Changing a nanobody against a DUF3828 domain-containing protein

The target is a DUF3828 domain-containing protein from Bacteroidota.

Target sequence: MRILFALFLVSLFSCTARQPTGAVLSPSTKQERVADYQAVYTAINDYVEAIYAVKPELIARSVDTELKKIGYYFNEEKESYRDNLPMTYDQLYSLAGKWNSEGDMANEDSPREIEVFEVNDKTAVGKLTATWGIDYFQLAKVGGSWKIKHIIWQSAPRN

Starting nanobody, numbered sequentially along the chain: QVQLQESGGGLVQPGGSLRLSCAASGDFLSIKIVGWYRQAPGHQRELVAVKSSRGSTTYTESVKGRFTISRDNARKMVYLQMNSLKPEDTAVYYCNAALPIGGGIRSMFIDYWGQGTQVTVSS

The predicted pose of the binder on its target:
């Protein structure tokens, strides 16, 4: 007998006459999804904290070394986007140690808005709104920890 | 363009000191940020220290209070003074120089790297 995924967990009672079947989530599975959501949120927060606070070790903790990152930024002088700007893991790690090294690019009042759109058992998607614009993230759970695998980003949206 | 060459690595006992030197050639004065990175076998390269053109410094936590980065523009040198060395500091140390490209919030960097110098702290 199958119960729809949207239904709440069904636990077995000590006098069970039948076993539950299908996609019924147990209490321990619900606890794993809450923990996964928190871990995904933390990975995205590590990414922005690494850059804002000059803590590249938080990139090492939150970002996969095979990172695929590509960006789009609007060049105000040319009044056009520069497209397809790649960045490797090593370049991102190096950037985190440099970008705010003078403390004048971001501070405690700078935007840090994190949205986690979906967390599955293996993959997740989320968004960061930061002082440089918008980052979209794809994450995976690897070896028990959530890592950022893909980023597509842009400078602040124009009207 | 900038080329970087490290020197001053070697074998040292725990608690000892070393001073790493990084000689730059080319347009060193256009470089805004200098740094030292290290890589131990089986580990990712990690930042050790960075120094900005305005003199701000950042150190990885494990070396704070023991290591000091400095820059000498007249001699085109970057230094890393390493005191109270521990076996955990054993690594290849790389000099880094970064030239900013673009401006403002979206600053990007061209990184120049040296070939590395081995530091071994005997256990």
């Amino acid at each position: 007998m199958r119960i729809l995924f949207a239904l709440f967990l069904v636990s077995l009672f000590s006098c069970t006459a039948r076993q539950p079947t299908g996609a019924v989530l147990s209490p321990s599975t619900k606890q794993e999804r809450v923990a996964d959501y928190q871990a995904v949120y933390t990975a995205i927060n590590d990414y922005v904290e690494a850059i804002y606070a000059v803590k590249p070790e938080l990139i090492a903790r939150s970002v996969d070394t095979e990172l695929k990152k590509i960006g789009y930024y609007f060049n105000e002088e040319k009044e056009s986007y520069r497209d397809n700007l790649p960045m490797t893991y090593d370049q991102l790690y190096s950037l985190a140690g440099k970008w705010n090294s003078e403390g004048d690019m971001a501070n405690e009042d700078s935007p840090r808005e994190i949205e986690v759109f979906e967390v599955n058992d293996k993959t997740a998607v989320g968004k960061l709104t930061a002082t440089w614009g918008i980052d979209y993230f794809q994450l995976a759970k690897v070896g028990g920890s959530w890592k950022i695998k893909h980023i597509i980003w842009q400078s602040a949206p124009r009207n | 363009q900038v080329q970087l060459q490290e020197s001053g690595g070697g074998l040292v006992q725990p608690g000892g000191s070393l001073r790493l030197s990084c000689a730059a050639s080319g347009d060193f004065l256009s470089i805004k940020i200098v740094g030292w990175y290290r890589q131990a076998p089986g580990h990712q390269r990690e930042l050790v220290a960075v120094k900005s053109s305005r003199g701000s410094t950042t150190y990885t936590e494990s070396v704070k209070g023991r290591f000091t980065i400095s820059r000498d523009n007249a001699r085109k040198m970057v230094y890393l003074q390493m005191n109270s060395l521990k076996p955990e500091d054993t690594a290849v140390y790389y000099c880094n120089a970064a030239l900013p490209i673009g401006g403002g919030i979206r600053s990007m960097f061209i990184d120049y790297w040296g070939q590395g110098t081995q530091v071994t702290v005997s256990s």

Nothing here was measured; every structure and every effect on binding is a prediction.

1. For R106F, the model expected binding to rise. In the binder's CDR3, Arg106 had packed against the target's Tyr73 and Trp153, both on strands. Phenylalanine kept those partners and also reached Trp132 and Ser155. A flat, nonpolar ring probably suited this aromatic patch better than a flexible, charged chain. This variant became the current lead.

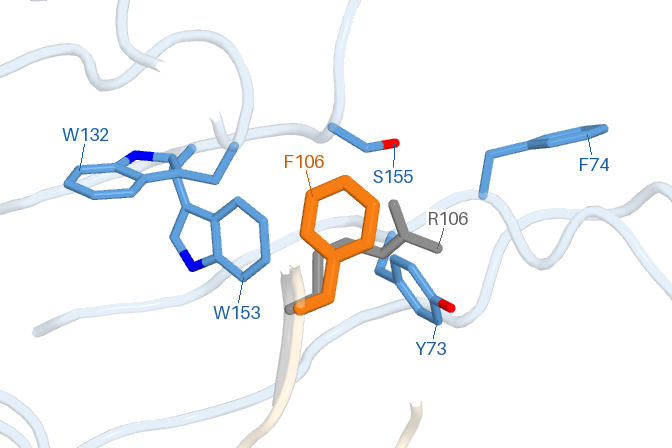
R106F beside the target's Tyr73, Trp132, Trp153 and Ser155, with the old side chain gray, the new one orange and target residues blue. Throughout, dashed lines are the polar contacts of just the one model drawn; only those that persist from model to model count as bonds in the text.

2. With S52Y, binding was likely to be far poorer, and the change was dropped. Ser52, in the binder's CDR2, had nestled against the target's loop residue Glu102 and hydrogen-bonded to it. The tyrosine variant could not be placed reliably, so its contacts were unknown, though the ring may have been too bulky for a serine's space.

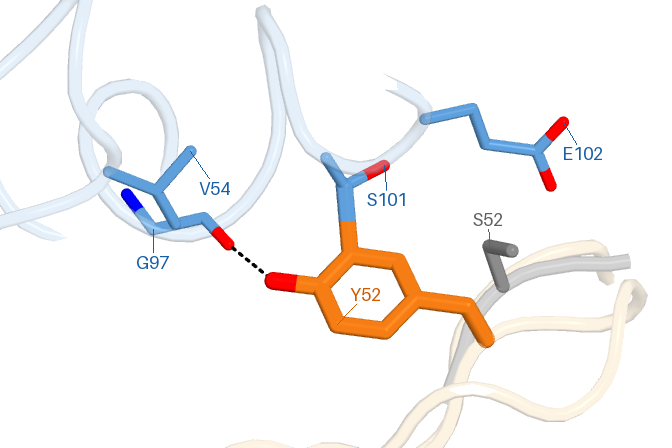
S52Y near the target's Ser101 and Glu102.

3. When it came to I105F, predicted binding stayed about where it was. Like isoleucine, phenylalanine at this CDR3 position made a backbone hydrogen bond to the target's Trp99 and rested on Thr131. It also reached Trp132, but the binder's Phe106 lost that tryptophan and met the target's Leu85 instead. The rings seemed to have merely traded a partner, and Ile105 stayed.

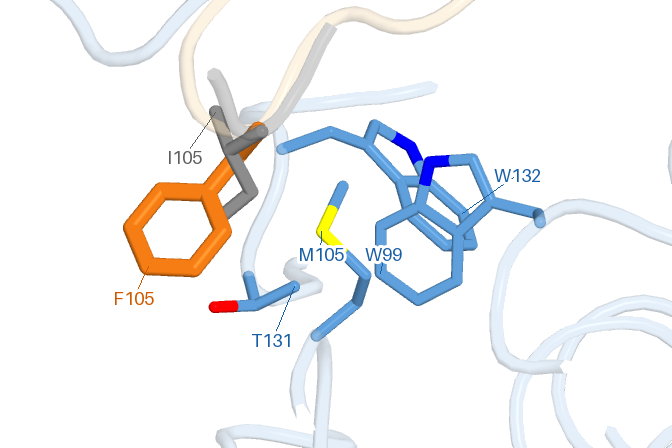
I105F among the target's Trp99, Thr131 and Trp132.

4. Carrying F109L, the binder was predicted to hold the target less strongly. Phe109, in CDR3, had lain against Leu95 and Lys98 on a target helix, and leucine met the same residues, so the partners alone did not explain the drop. The broader ring may have covered them more fully, and it was retained.

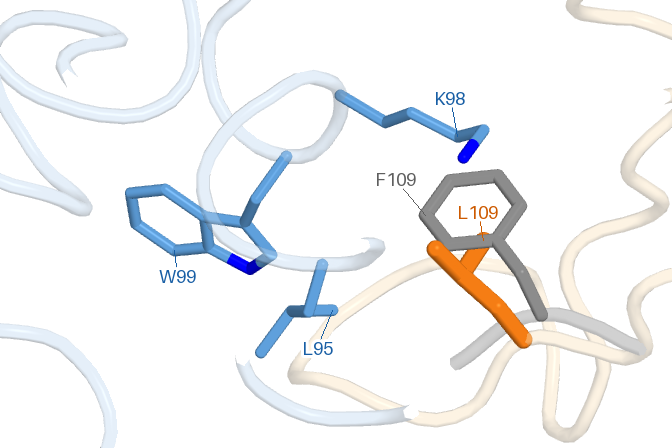
F109L against the target's Leu95 and Lys98.

5. Modelled binding after R54H deteriorated. The binder's Arg54, in CDR2, had formed a salt bridge with the target's Asp104. Histidine preserved the packing and backbone hydrogen bond to the target's Glu102 but lost the bridge, while the binder's Ile105 slipped off the target's Thr131. Short and mostly uncharged, histidine was probably a poor match for this acidic loop, and it was discarded.

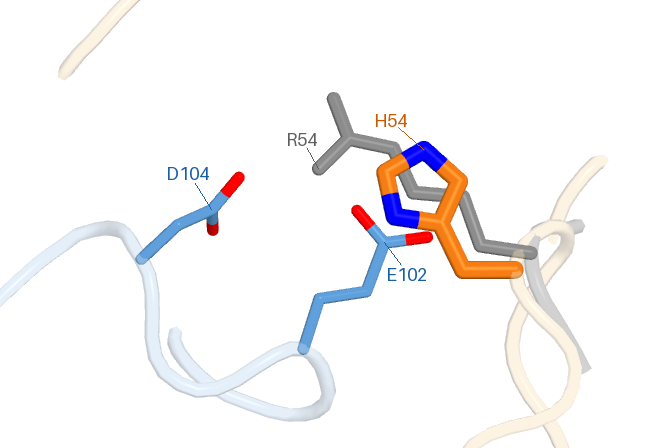
R54H beside the target's Glu102 and Asp104.

6. D111P came out as probably far looser than the current lead and was set aside. Asp111, in the binder's CDR3, had hydrogen-bonded to the target's Ser94 and formed a salt bridge with Lys98. No trustworthy arrangement emerged for the variant. Proline's side chain can make neither interaction, and its rigid ring may also have distorted the loop.

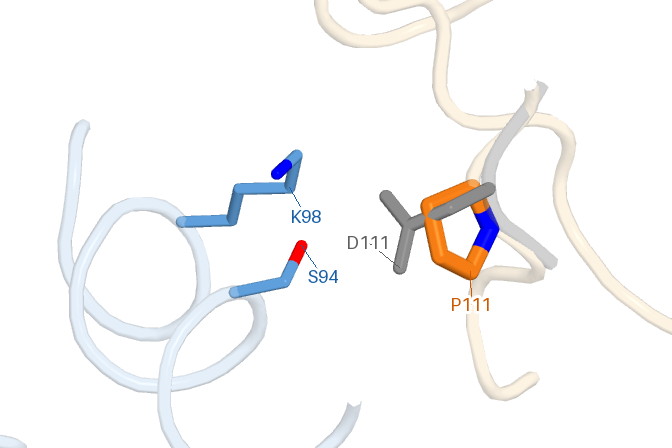
D111P laid onto the earlier design's pose, with the target's Ser94 and Lys98.

7. For A98V, the model expected binding to fall sharply. The binder's Ala98, in CDR3, had sat against the target's Lys98, and with valine the complex was too uncertain to read. The binder's Ile33, Tyr37, Asn96, Phe109 and Asp111 also gathered around that lysine, so there may have been no room for a branched side chain. Alanine stayed.

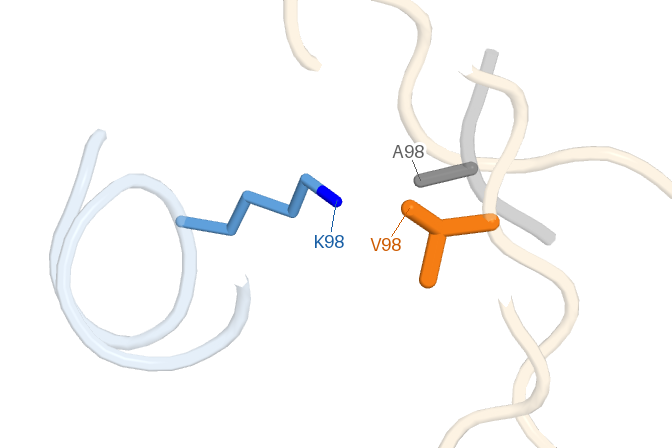
A98V next to the target's Lys98.

8. If S52N was made, binding was likely to be poorer. Asparagine still packed against the target's Glu102 but lacked serine's hydrogen bond to it. Together with the tyrosine result, this suggested that polarity was not enough, and that this CDR2 position needed a small side chain with a well-placed hydroxyl. Ser52 remained.

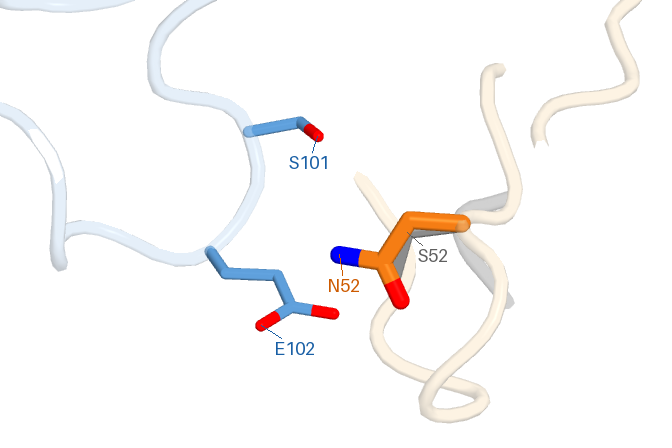
S52N beside the target's Ser101 and Glu102.

9. As for R54V, predicted binding got worse. Valine leaned on the target's Glu102 but lost the backbone hydrogen bond to it and the salt bridge to Asp104. The binder's Ser53 took over Ser52's hydrogen bond to Glu102, and its framework Gln44 gained packing on the target's Tyr89. As with histidine, the missing positive charge was the likely cost, and arginine was kept.

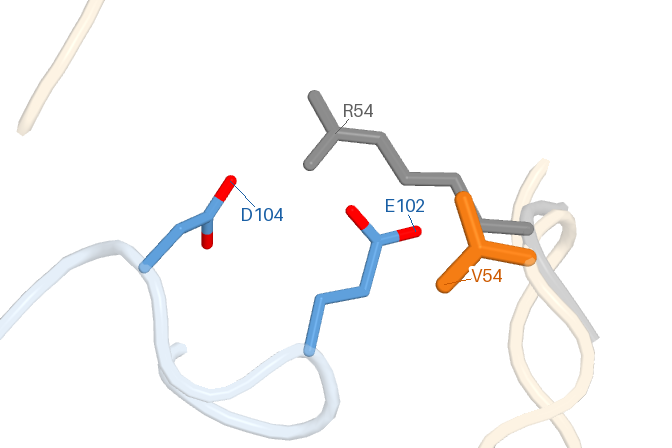
R54V with the target's Glu102 and Asp104.

10. Edited by M108Y, the binder was predicted to grip the target more strongly. Met108, in CDR3, had packed on the target's Met87, whereas tyrosine only grazed Leu85, Met87 and Leu95. An aromatic ring is a plausible neighbour for these nonpolar residues, but such light contacts did not account for the gain. The variant became the current lead, carrying R106F+M108Y.

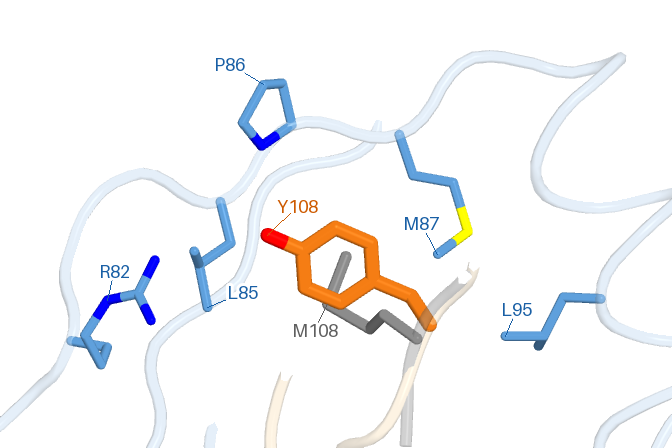
M108Y near the target's Leu85, Met87 and Leu95.

11. Computed binding after R54K remained comparable. In the current lead, the binder's Arg54 bridged to both Glu102 and Asp104 on the target. Lysine lost Asp104 but kept the salt bridge, packing and backbone hydrogen bond with Glu102. Set beside histidine and valine, this suggested that a long, positive side chain mattered more than which acid it paired with. With nothing gained, Arg54 stayed.

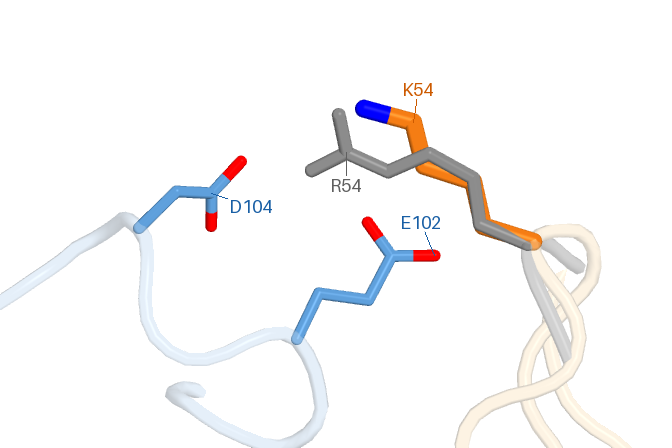
R54K beside the target's Glu102 and Asp104.

12. S56I was probably indistinguishable from the current lead in binding. The binder's Ser56, in CDR2, had only skimmed the target's Ser101 and Glu102, and isoleucine packed against Glu102. Nonpolar contact with a charged loop residue apparently offered little, and the change was not adopted.

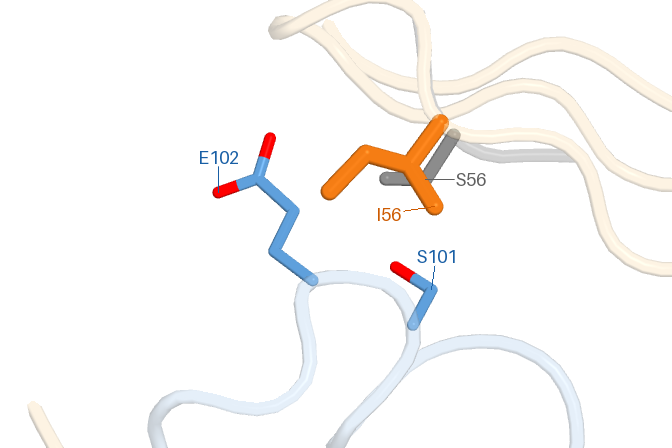
S56I near the target's Ser101 and Glu102.

13. For S107L, the model expected binding to hold. Ser107, in the binder's CDR3, had brushed the target's Leu95 and Trp99, whereas leucine settled on Met105. Meanwhile the binder's Ile105 lost its packing on the target's Trp99 and Thr131, and Arg54 its backbone hydrogen bond to Glu102. Gains and losses may have cancelled, and leucine was left behind.

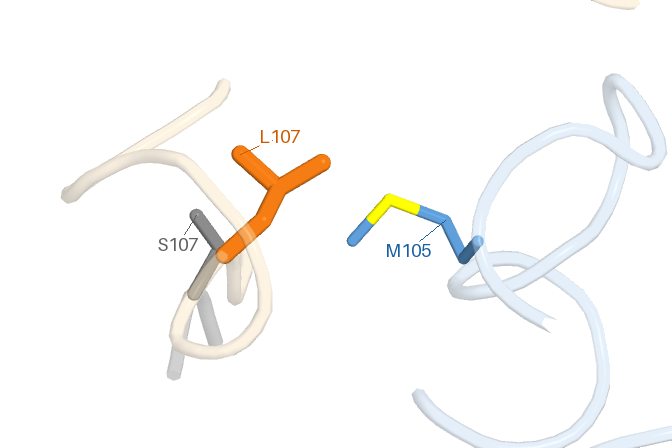
S107L beside the target's Met105.

14. With S107T, binding was likely to be better. Threonine kept serine's faint contacts with the target's Leu95 and Trp99 and just reached Met105, too little to explain the result. Its small branch may have steadied the binder's CDR3 without the disturbance seen with leucine. The current lead now carried R106F+S107T+M108Y.

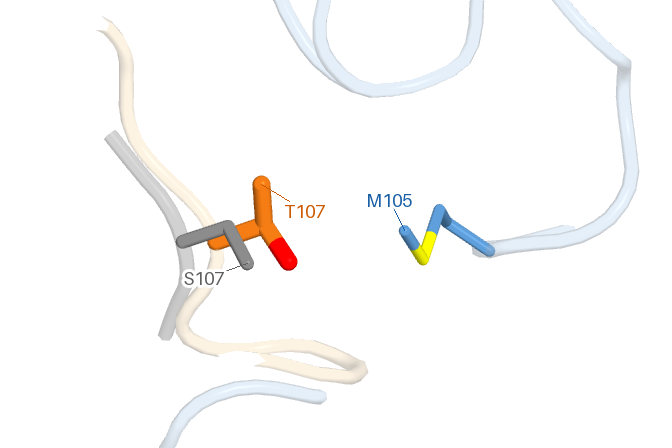
S107T beside the target's Met105.

15. When it came to V50Q, predicted binding hardly moved. Val50, in the binder's CDR2, had made only glancing contact with the target's Gly97, and glutamine hydrogen-bonded to that residue's backbone. The binder's Ser56 gained a hydrogen bond to the target's Glu102, but Ser52 lost its packing there and Arg54 its backbone hydrogen bond. The exchange seemed roughly even, and valine stayed.

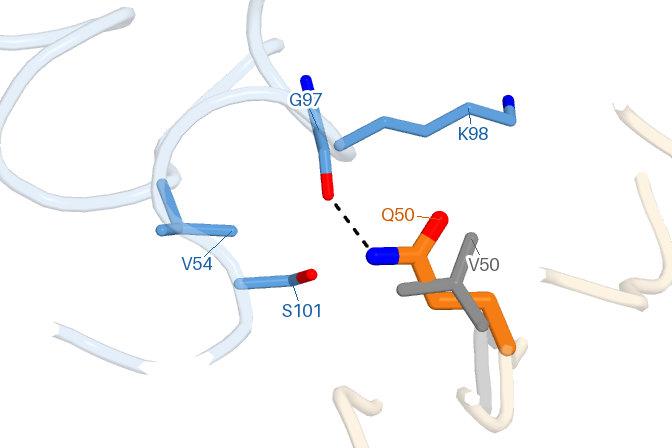
V50Q near the target's Gly97, Lys98 and Ser101.

The best design overall carried R106F+S107T+M108Y. It was predicted to bind far better than the starting nanobody, with a confidently modelled interface.

Final sequence: QVQLQESGGGLVQPGGSLRLSCAASGDFLSIKIVGWYRQAPGHQRELVAVKSSRGSTTYTESVKGRFTISRDNARKMVYLQMNSLKPEDTAVYYCNAALPIGGGIFTYFIDYWGQGTQVTVSS

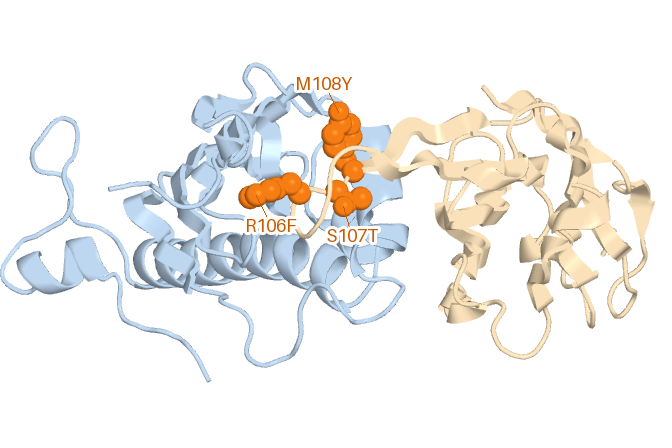
The whole final complex, with the target pale blue, the binder pale orange and side chains that differ from the start as orange spheres.

Against this target, the predictions favored a close fit around its helical Lys98, using a small Ala98, an aromatic Phe109 and an acidic Asp111 on the binder. The binder's Ile33, Tyr37 and Asn96 also met that lysine, and Gln44, Leu47 and Thr58 extended the interface, though none of these was varied.

At the target's acidic Glu102 and Asp104 loop, they favored serine at binder position 52 and arginine or lysine at 54. The target's aromatic patch of Tyr73, Trp132 and Trp153 preferred phenylalanine to arginine at binder position 106. Next to it, threonine at 107 and tyrosine at 108 helped for less evident reasons, while 105 accepted isoleucine or phenylalanine.

The predictions argued most strongly against tyrosine at binder position 52, valine at 98 and proline at 111, and also against asparagine at 52, leucine at 109 and losing the charge at 54. Larger side chains at 50 and 56 made new contacts without a predicted benefit.